The target is a DUF465 domain-containing protein from the Terrabacteria group: MDDSERLARFEAVLAALLAEQESVCATLEGLRAQGKTRTATYQQLTARKLALKSMLGAFEEQGLL

The starting binder is a nanobody, numbered sequentially along its chain: EVQLVESGGGLVQPGGSLRLSCAASGFTVIYSSVGWFRQAPGQEREFVALIHAVTGSTDYEDSAKGRFTISRDNAKNTVYLQMNSLKPEDTGVYFCAARRWTVSQREPRWYWGQGTQVTVSS

Predicted starting complex, target first:
Amino acid sequence: MDDSERLARFEAVLAALLAEQESVCATLEGLRAQGKTRTATYQQLTARKLALKSMLGAFEEQGLL
Amino acid sequence: EVQLVESGGGLVQPGGSLRLSCAASGFTVIYSSVGWFRQAPGQEREFVALIHAVTGSTDYEDSAKGRFTISRDNAKNTVYLQMNSLKPEDTGVYFCAARRWTVSQREPRWYWGQGTQVTVSS
């Protein structure tokens, strides 16, 4: 695997994390607006949001965000 | 400090062209979704075009399709909007905006430039 291909694969992971963060945050906002903050779905997505924050934080520490 | 500085606006006749630039500092444009929005007097800001983080895929509002092209130059940390076949309806202040998140933020947010005036009139 050459360096260009390797970089593209790392960037694909980052792109997926950024897209999921947008989706999870938007869904949580919608559930909050409907008053559905005590549902299992809301709790599961809140946990996912925290995991995404941890992963994206690692990219931020490297100056990539 | 995150900054977005727009330039390239001006007065142009209908059918003319302009190229807007958005020079970014304090972050790397390839890792943010960056877009252009416009605001006519007395109206809300309207979406015009977006280039997505990393992938570089693009989205346009309906009236911009086929006339406007958003692009980025990663080496210059700059996003462009090429506007062709301009119409009087395109008149407004054009804002560059970046979708960013940092560890200190709860949610991604839009960071806005100061805007550049585009006027299309005969």
């Amino acid at each position: 695997m050459d360096d260009s291909e390797r970089l593209a694969r790392f960037e694909a992971v980052l792109a997926a994390l950024l897209a999921e963060q947008e989706s999870v945050c938007a869904t949580l906002e919608g559930l909050r607006a409907q008053g559905k903050t005590r549902t299992a779905t809301y709790q599961q997505l809140t946990a996912r949001k925290l995991a995404l924050k941890s992963m994206l934080g690692a990219f931020e520490e490297q100056g990539l965000l | 400090e995150v900054q977005l500085v727009e330039s390239g606006g001006g007065l142009v006749q209908p059918g003319g062209s302009l190229r807007l630039s958005c020079a970014a500092s304090g972050f790397t444009v390839i890792y943010s979704s960056v877009g252009w929005f416009r605001q006519a007097p007395g109206q809300e800001r309207e979406f015009v075009a977006l280039i997505h983080a990393v992938t570089g895929s693009t989205d346009y509002e309906d009236s911009a399709k086929g006339r406007f092209t958003i692009s980025r130059d990663n080496a210059k940390n700059t996003v462009y909007l090429q506007m062709n076949s301009l119409k009087p309806e395109d008149t407004g202040v054009y804002f560059c905006a970046a979708r960013r998140w940092t560890v200190s933020q709860r949610e991604p947010r839009w960071y806005w430039g100061q805007g550049t005036q585009v006027t299309v009139s005969s």

All structures and binding outcomes here are computed predictions, not measurements.

## Ile30 and Tyr31

Do leucine in place of Ile30 and aspartate in place of Tyr31, in the binder's CDR1, compromise binding? Yes, predicted binding falls sharply, so the starting design remains the incumbent. Ile30 only grazes target Glu11, but Tyr31 hydrogen-bonds to it and packs against it, Leu14 and Leu64. Aspartate probably sacrifices that packing and repels Glu11, though neither change is isolated here.

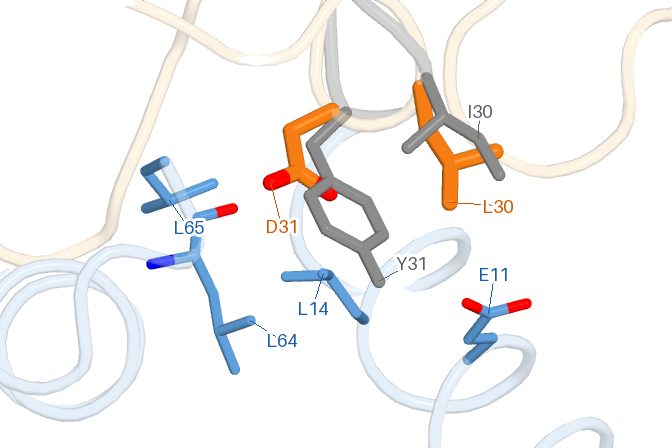
Leu30 and Asp31 are overlaid on the incumbent's pose near target Glu11 and Leu14, with old side chains gray, new ones orange and target residues blue. Throughout, dashed lines are the polar contacts of just the one model drawn; the text goes by what most predictions agree on, which may be fewer bonds.

## Thr102 and Pro108

Do valine in place of Thr102 and leucine in place of Pro108 improve binding? No, the prediction is far worse. In the incumbent's CDR3, Thr102 rests against target Glu60, and Pro108 against Gln21, Glu22 and Cys25. The new design has no reliable pose; losing proline's rigidity may unsettle the loop.

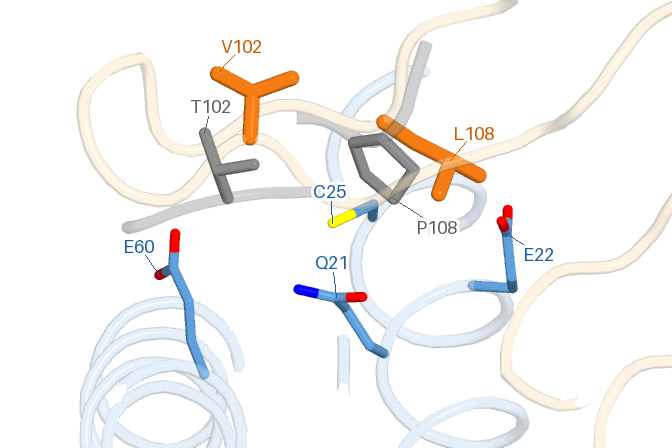
Val102 and Leu108 are overlaid on the incumbent's pose near target Gln21, Glu22, Cys25 and Glu60.

## Thr102

With only asparagine in place of Thr102, do we lose affinity? Yes, predicted affinity falls steeply. A more polar amide replaces the small branched side chain lying against target Glu60, but that contact alone does not explain so large a loss.

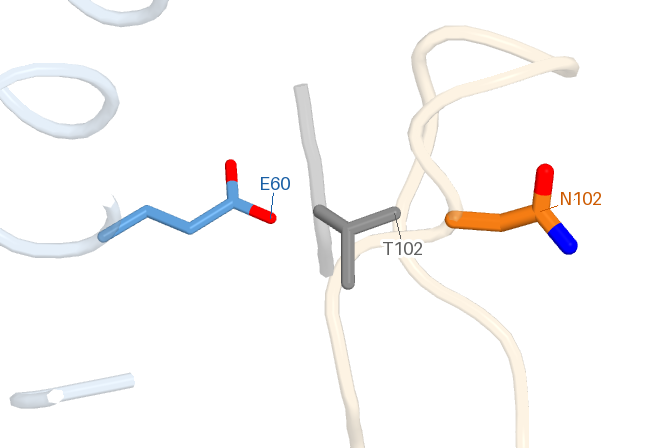
Asn102 is overlaid on the incumbent's pose beside target Glu60.

## Arg106

Does tyrosine in place of Arg106 match, exceed or fall short of the incumbent? It falls short in predicted binding. This CDR3 arginine sits near like charges on target Arg32 and Lys49, with a backbone hydrogen bond to Lys49. Tyrosine should remove the repulsion, but without a dependable pose its poorer showing goes unexplained.

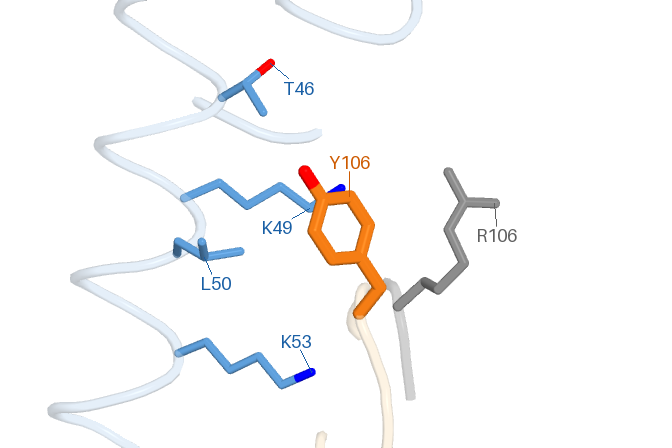
Tyr106 is shown with target Thr46, Lys49, Leu50 and Lys53.

## Trp101 and Pro108

What is the likely effect of valine in place of Trp101 and leucine in place of Pro108? A large loss of binding is predicted. In CDR3, Trp101 spreads across target Gln21, Lys53 and Leu56, a surface valine is probably too small to cover. Losing proline's fit against target Glu22 and Cys25 may also contribute.

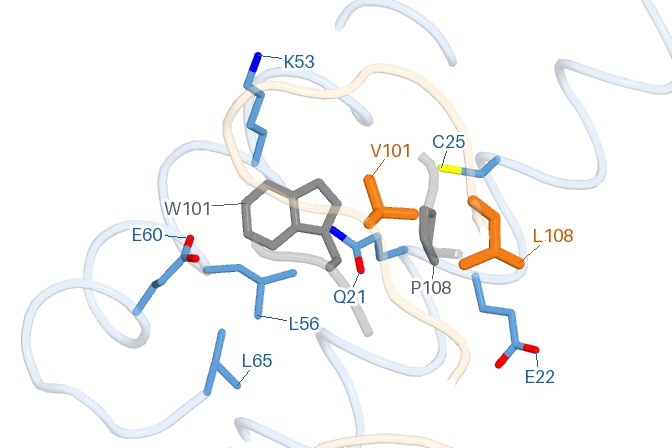
Val101 and Leu108 appear with target Gln21, Cys25, Lys53 and Leu56.

## Arg100

If we introduce tyrosine in place of Arg100, does binding go down? Yes, modelled binding drops heavily. Arg100 merely brushes target Leu65, so direct contacts do not account for this. It might instead support the shape of CDR3.

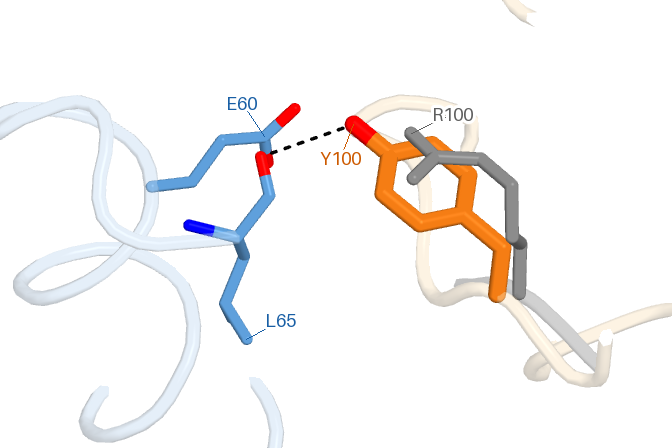
Tyr100 is drawn with target Glu60 and Leu65.

## Tyr31 and Arg99

Do methionine in place of Tyr31 and histidine in place of Arg99 compromise binding? Yes, severely, according to the prediction. Arg99, in CDR3, packs against target Glu22 and forms a salt bridge that the shorter, mostly neutral histidine is unlikely to keep. Methionine, meanwhile, lacks tyrosine's hydroxyl for bonding to target Glu11.

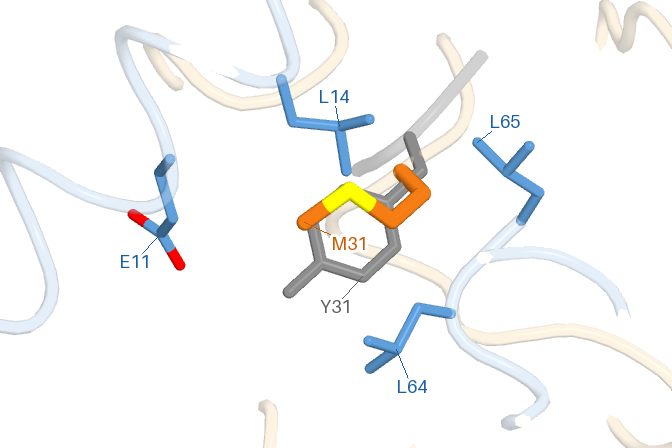
Met31 is shown with target Glu11, Leu14 and Leu64.

## Tyr31 and Arg99 again

Do phenylalanine in place of Tyr31 and serine in place of Arg99 make a tighter binder? No, it is predicted to bind far worse. Phenylalanine keeps the ring but cannot donate a side-chain hydrogen bond to target Glu11, and serine cannot form the salt bridge with Glu22. Either loss could be responsible.

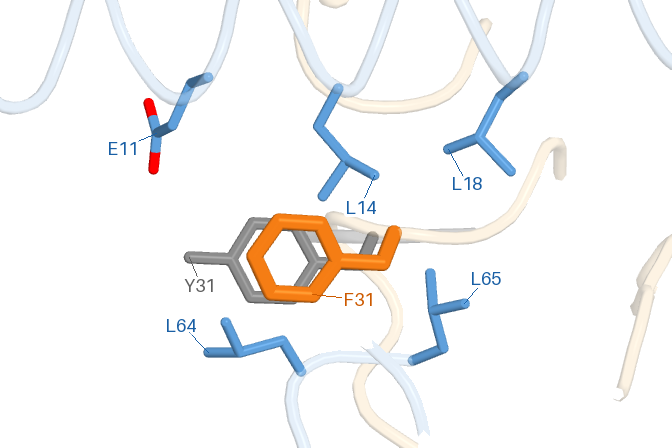
Phe31 appears with target Glu11, Leu14, Leu18 and Leu64.

## Glu107 and Pro108

With tryptophan in place of Glu107 and serine in place of Pro108, do we lose affinity? Yes, computed affinity falls a long way. In CDR3, Glu107 lies against target Cys25 and forms salt bridges with Arg32 and Lys49. Tryptophan trades that charge for bulk, while serine may loosen the loop.

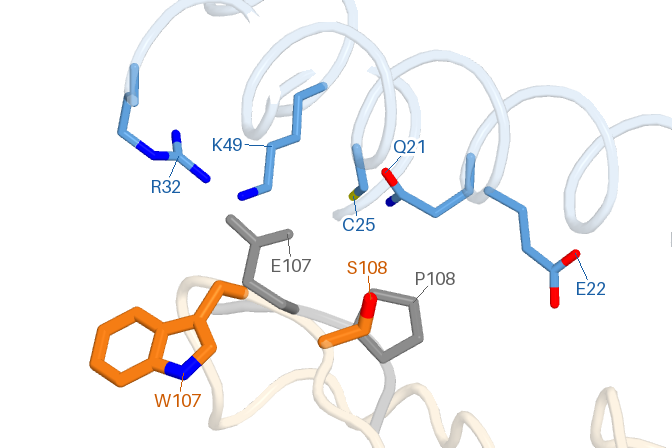
Trp107 and Ser108 are drawn with target Glu22, Cys25, Arg32 and Lys49.

## Tyr31 and Val54

What should we expect from threonine in place of Tyr31 and asparagine in place of Val54? Much weaker binding is predicted. Val54, in CDR2, nestles against target Glu11 and Ala15, beside the patch Tyr31 covers. A polar amide and a missing ring plausibly leave this surface poorly packed.

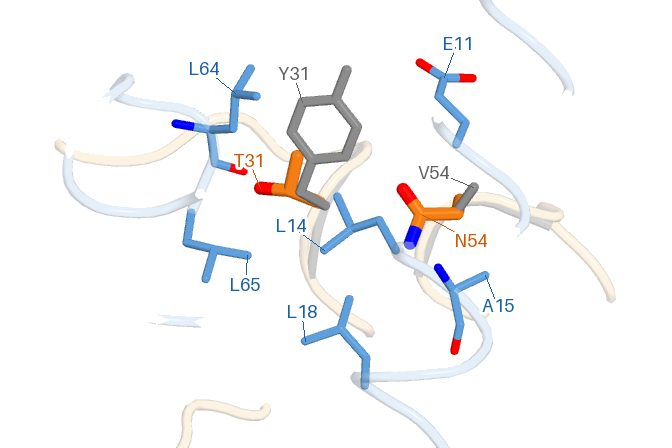
Thr31 and Asn54 are overlaid on the incumbent's pose near target Glu11, Leu14 and Ala15.

## Arg106 again

If we introduce aspartate in place of Arg106, does binding go down? No, predicted binding goes up, and this design becomes the incumbent. Where arginine faces like charges, Asp106 forms salt bridges with target Lys49 and Lys53. Since neutral tyrosine does not help, the gain probably comes from adding attraction. Elsewhere, binder Glu107 gains packing against Lys49, while Val103 loses its backbone hydrogen bond to target Lys53 and Pro108 its packing against Cys25.

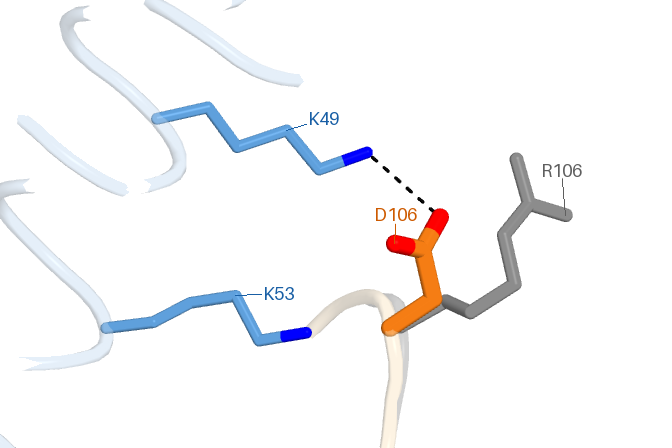
Asp106 is shown with target Lys49 and Lys53.

## Tyr31

Does aspartate in place of Tyr31 compromise binding relative to the new incumbent? Yes, the predicted loss is large, even with Ile30 untouched. The likely cause is a short acid facing target Glu11, with no ring left to cover Leu14 and Leu64.

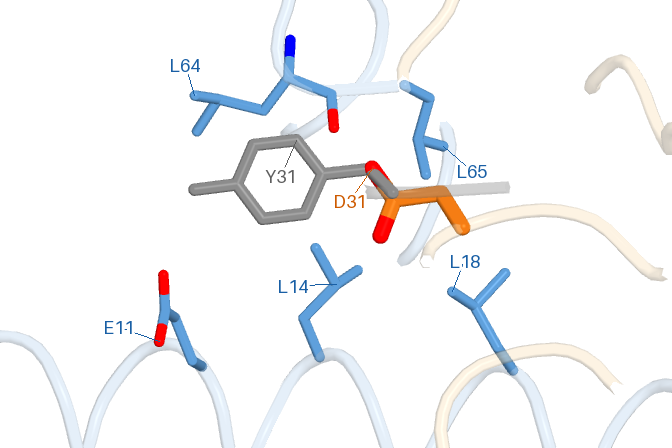
Asp31 appears with target Glu11, Leu14 and Leu64.

## Arg99 and Pro108

Do isoleucine in place of Arg99 and aspartate in place of Pro108 improve binding? No, modelled binding is far worse. Both original residues touch target Glu22. Isoleucine removes that acid's positive partner, and aspartate may add repulsion beside it.

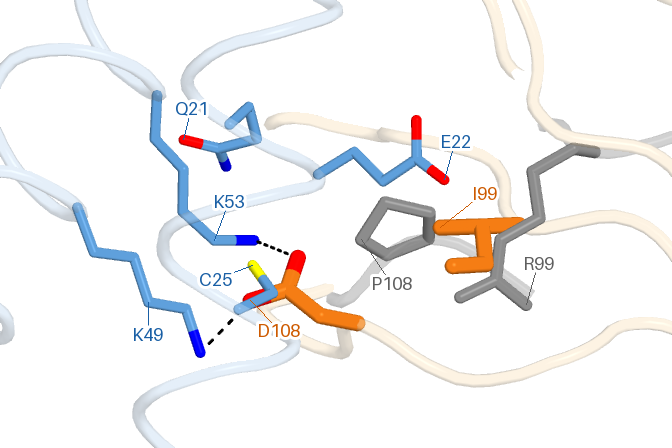
Ile99 and Asp108 are drawn with target Gln21, Glu22 and Cys25.

## Ile30 and Glu107

With arginine in place of Ile30 and aspartate in place of Glu107, do we lose affinity? No, we gain predicted affinity, and both changes join Asp106 in the incumbent. Arg30 turns a glancing contact with target Glu11 into a salt bridge. The shorter Asp107 keeps its packing against target Cys25 and its bridge to Lys49, but loses the Arg32 bridge and the packing against Lys49. Binder Pro108 regains its contact with Cys25. The new Glu11 bridge may help, though neither change is tested alone.

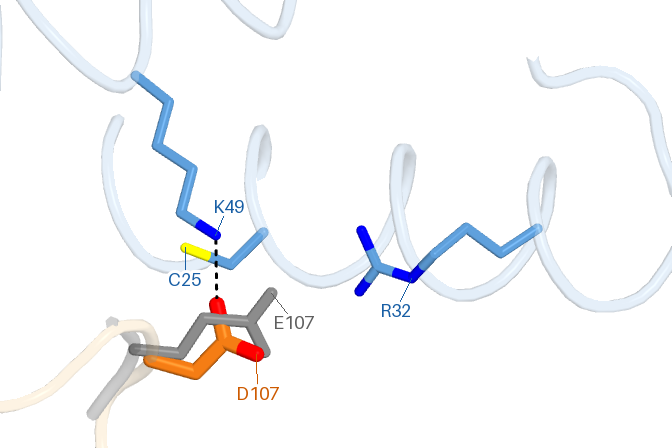
Asp107 is shown with target Cys25, Arg32 and Lys49.

## Trp101 and Asp106

Does a design with glutamate in place of Trp101 and glutamine in place of Asp106 match, exceed or trail the incumbent? It trails far behind in predicted binding. In the incumbent, Trp101 covers target Gln21, Lys53, Leu56 and Gly57, and Asp106 pairs with Lys49. Giving up both the broad ring and the charge pair probably explains the drop.

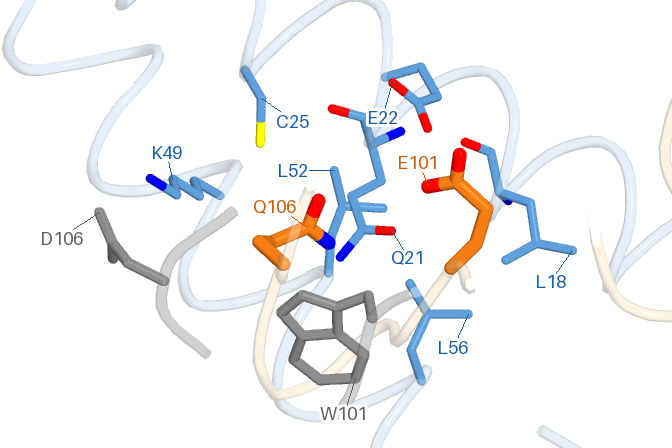
Glu101 and Gln106 are overlaid on the incumbent's pose near target Gln21, Lys49 and Leu56.

## Val54 and Thr102

What is the likely effect of isoleucine in place of Val54 and asparagine in place of Thr102? A gain in binding is predicted, and both changes are kept. Ile54 preserves valine's contacts with target Glu11 and Ala15 and also reaches Leu14, which may add useful hydrophobic packing. Asn102 only skims target Glu60, where threonine packs. The contacts do not explain why asparagine is so costly in the starting design yet tolerated here.

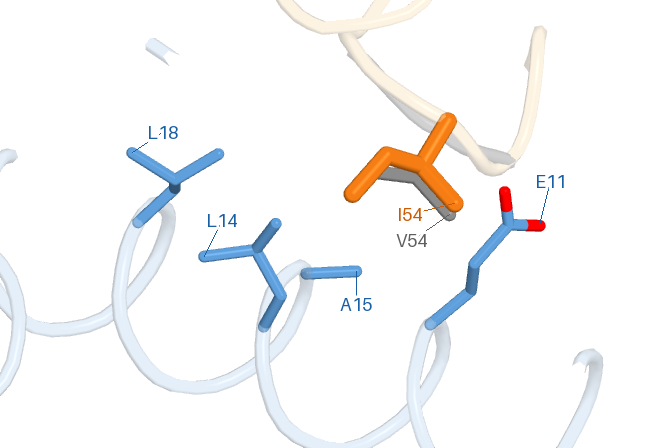
Ile54 appears with target Glu11, Leu14, Ala15 and Leu18.

## What does this target want?

The best design carries Arg30, Ile54, Asn102, Asp106 and Asp107, has a confidently modelled interface, and is predicted to bind far better than the start: EVQLVESGGGLVQPGGSLRLSCAASGFTVRYSSVGWFRQAPGQEREFVALIHAITGSTDYEDSAKGRFTISRDNAKNTVYLQMNSLKPEDTGVYFCAARRWNVSQDDPRWYWGQGTQVTVSS

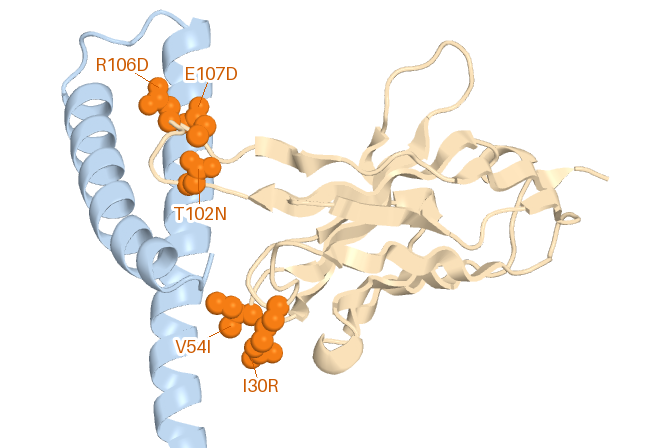
The whole complex shows the target in pale blue and the binder in pale orange, with side chains that differ from the start as orange spheres.

The predictions favor charges that complement the target's helices: arginine at binder positions 30 and 99, facing target Glu11 and Glu22, and acids at 106 and 107, near target Lys49. Asp106 is the only change shown to help by itself, although its salt bridges are not among the final model's contacts.

They also favor broad packing, with aromatic Tyr31 and Trp101 over target Leu14 and Leu56 respectively, an aliphatic side chain at binder position 54, and Pro108 against target Gln21, Glu22 and Cys25. Binder Val103 adds backbone hydrogen bonds to target Lys53 and Glu60.

They argue against an acid at binder position 31 and tyrosine at 100 or 106. Every design replacing Tyr31, Arg99, Trp101 or Pro108 fares far worse, so these are best kept, although the last three are only ever changed alongside another residue. Position 102 calls for caution, since asparagine's effect there appears to depend on the rest of the binder.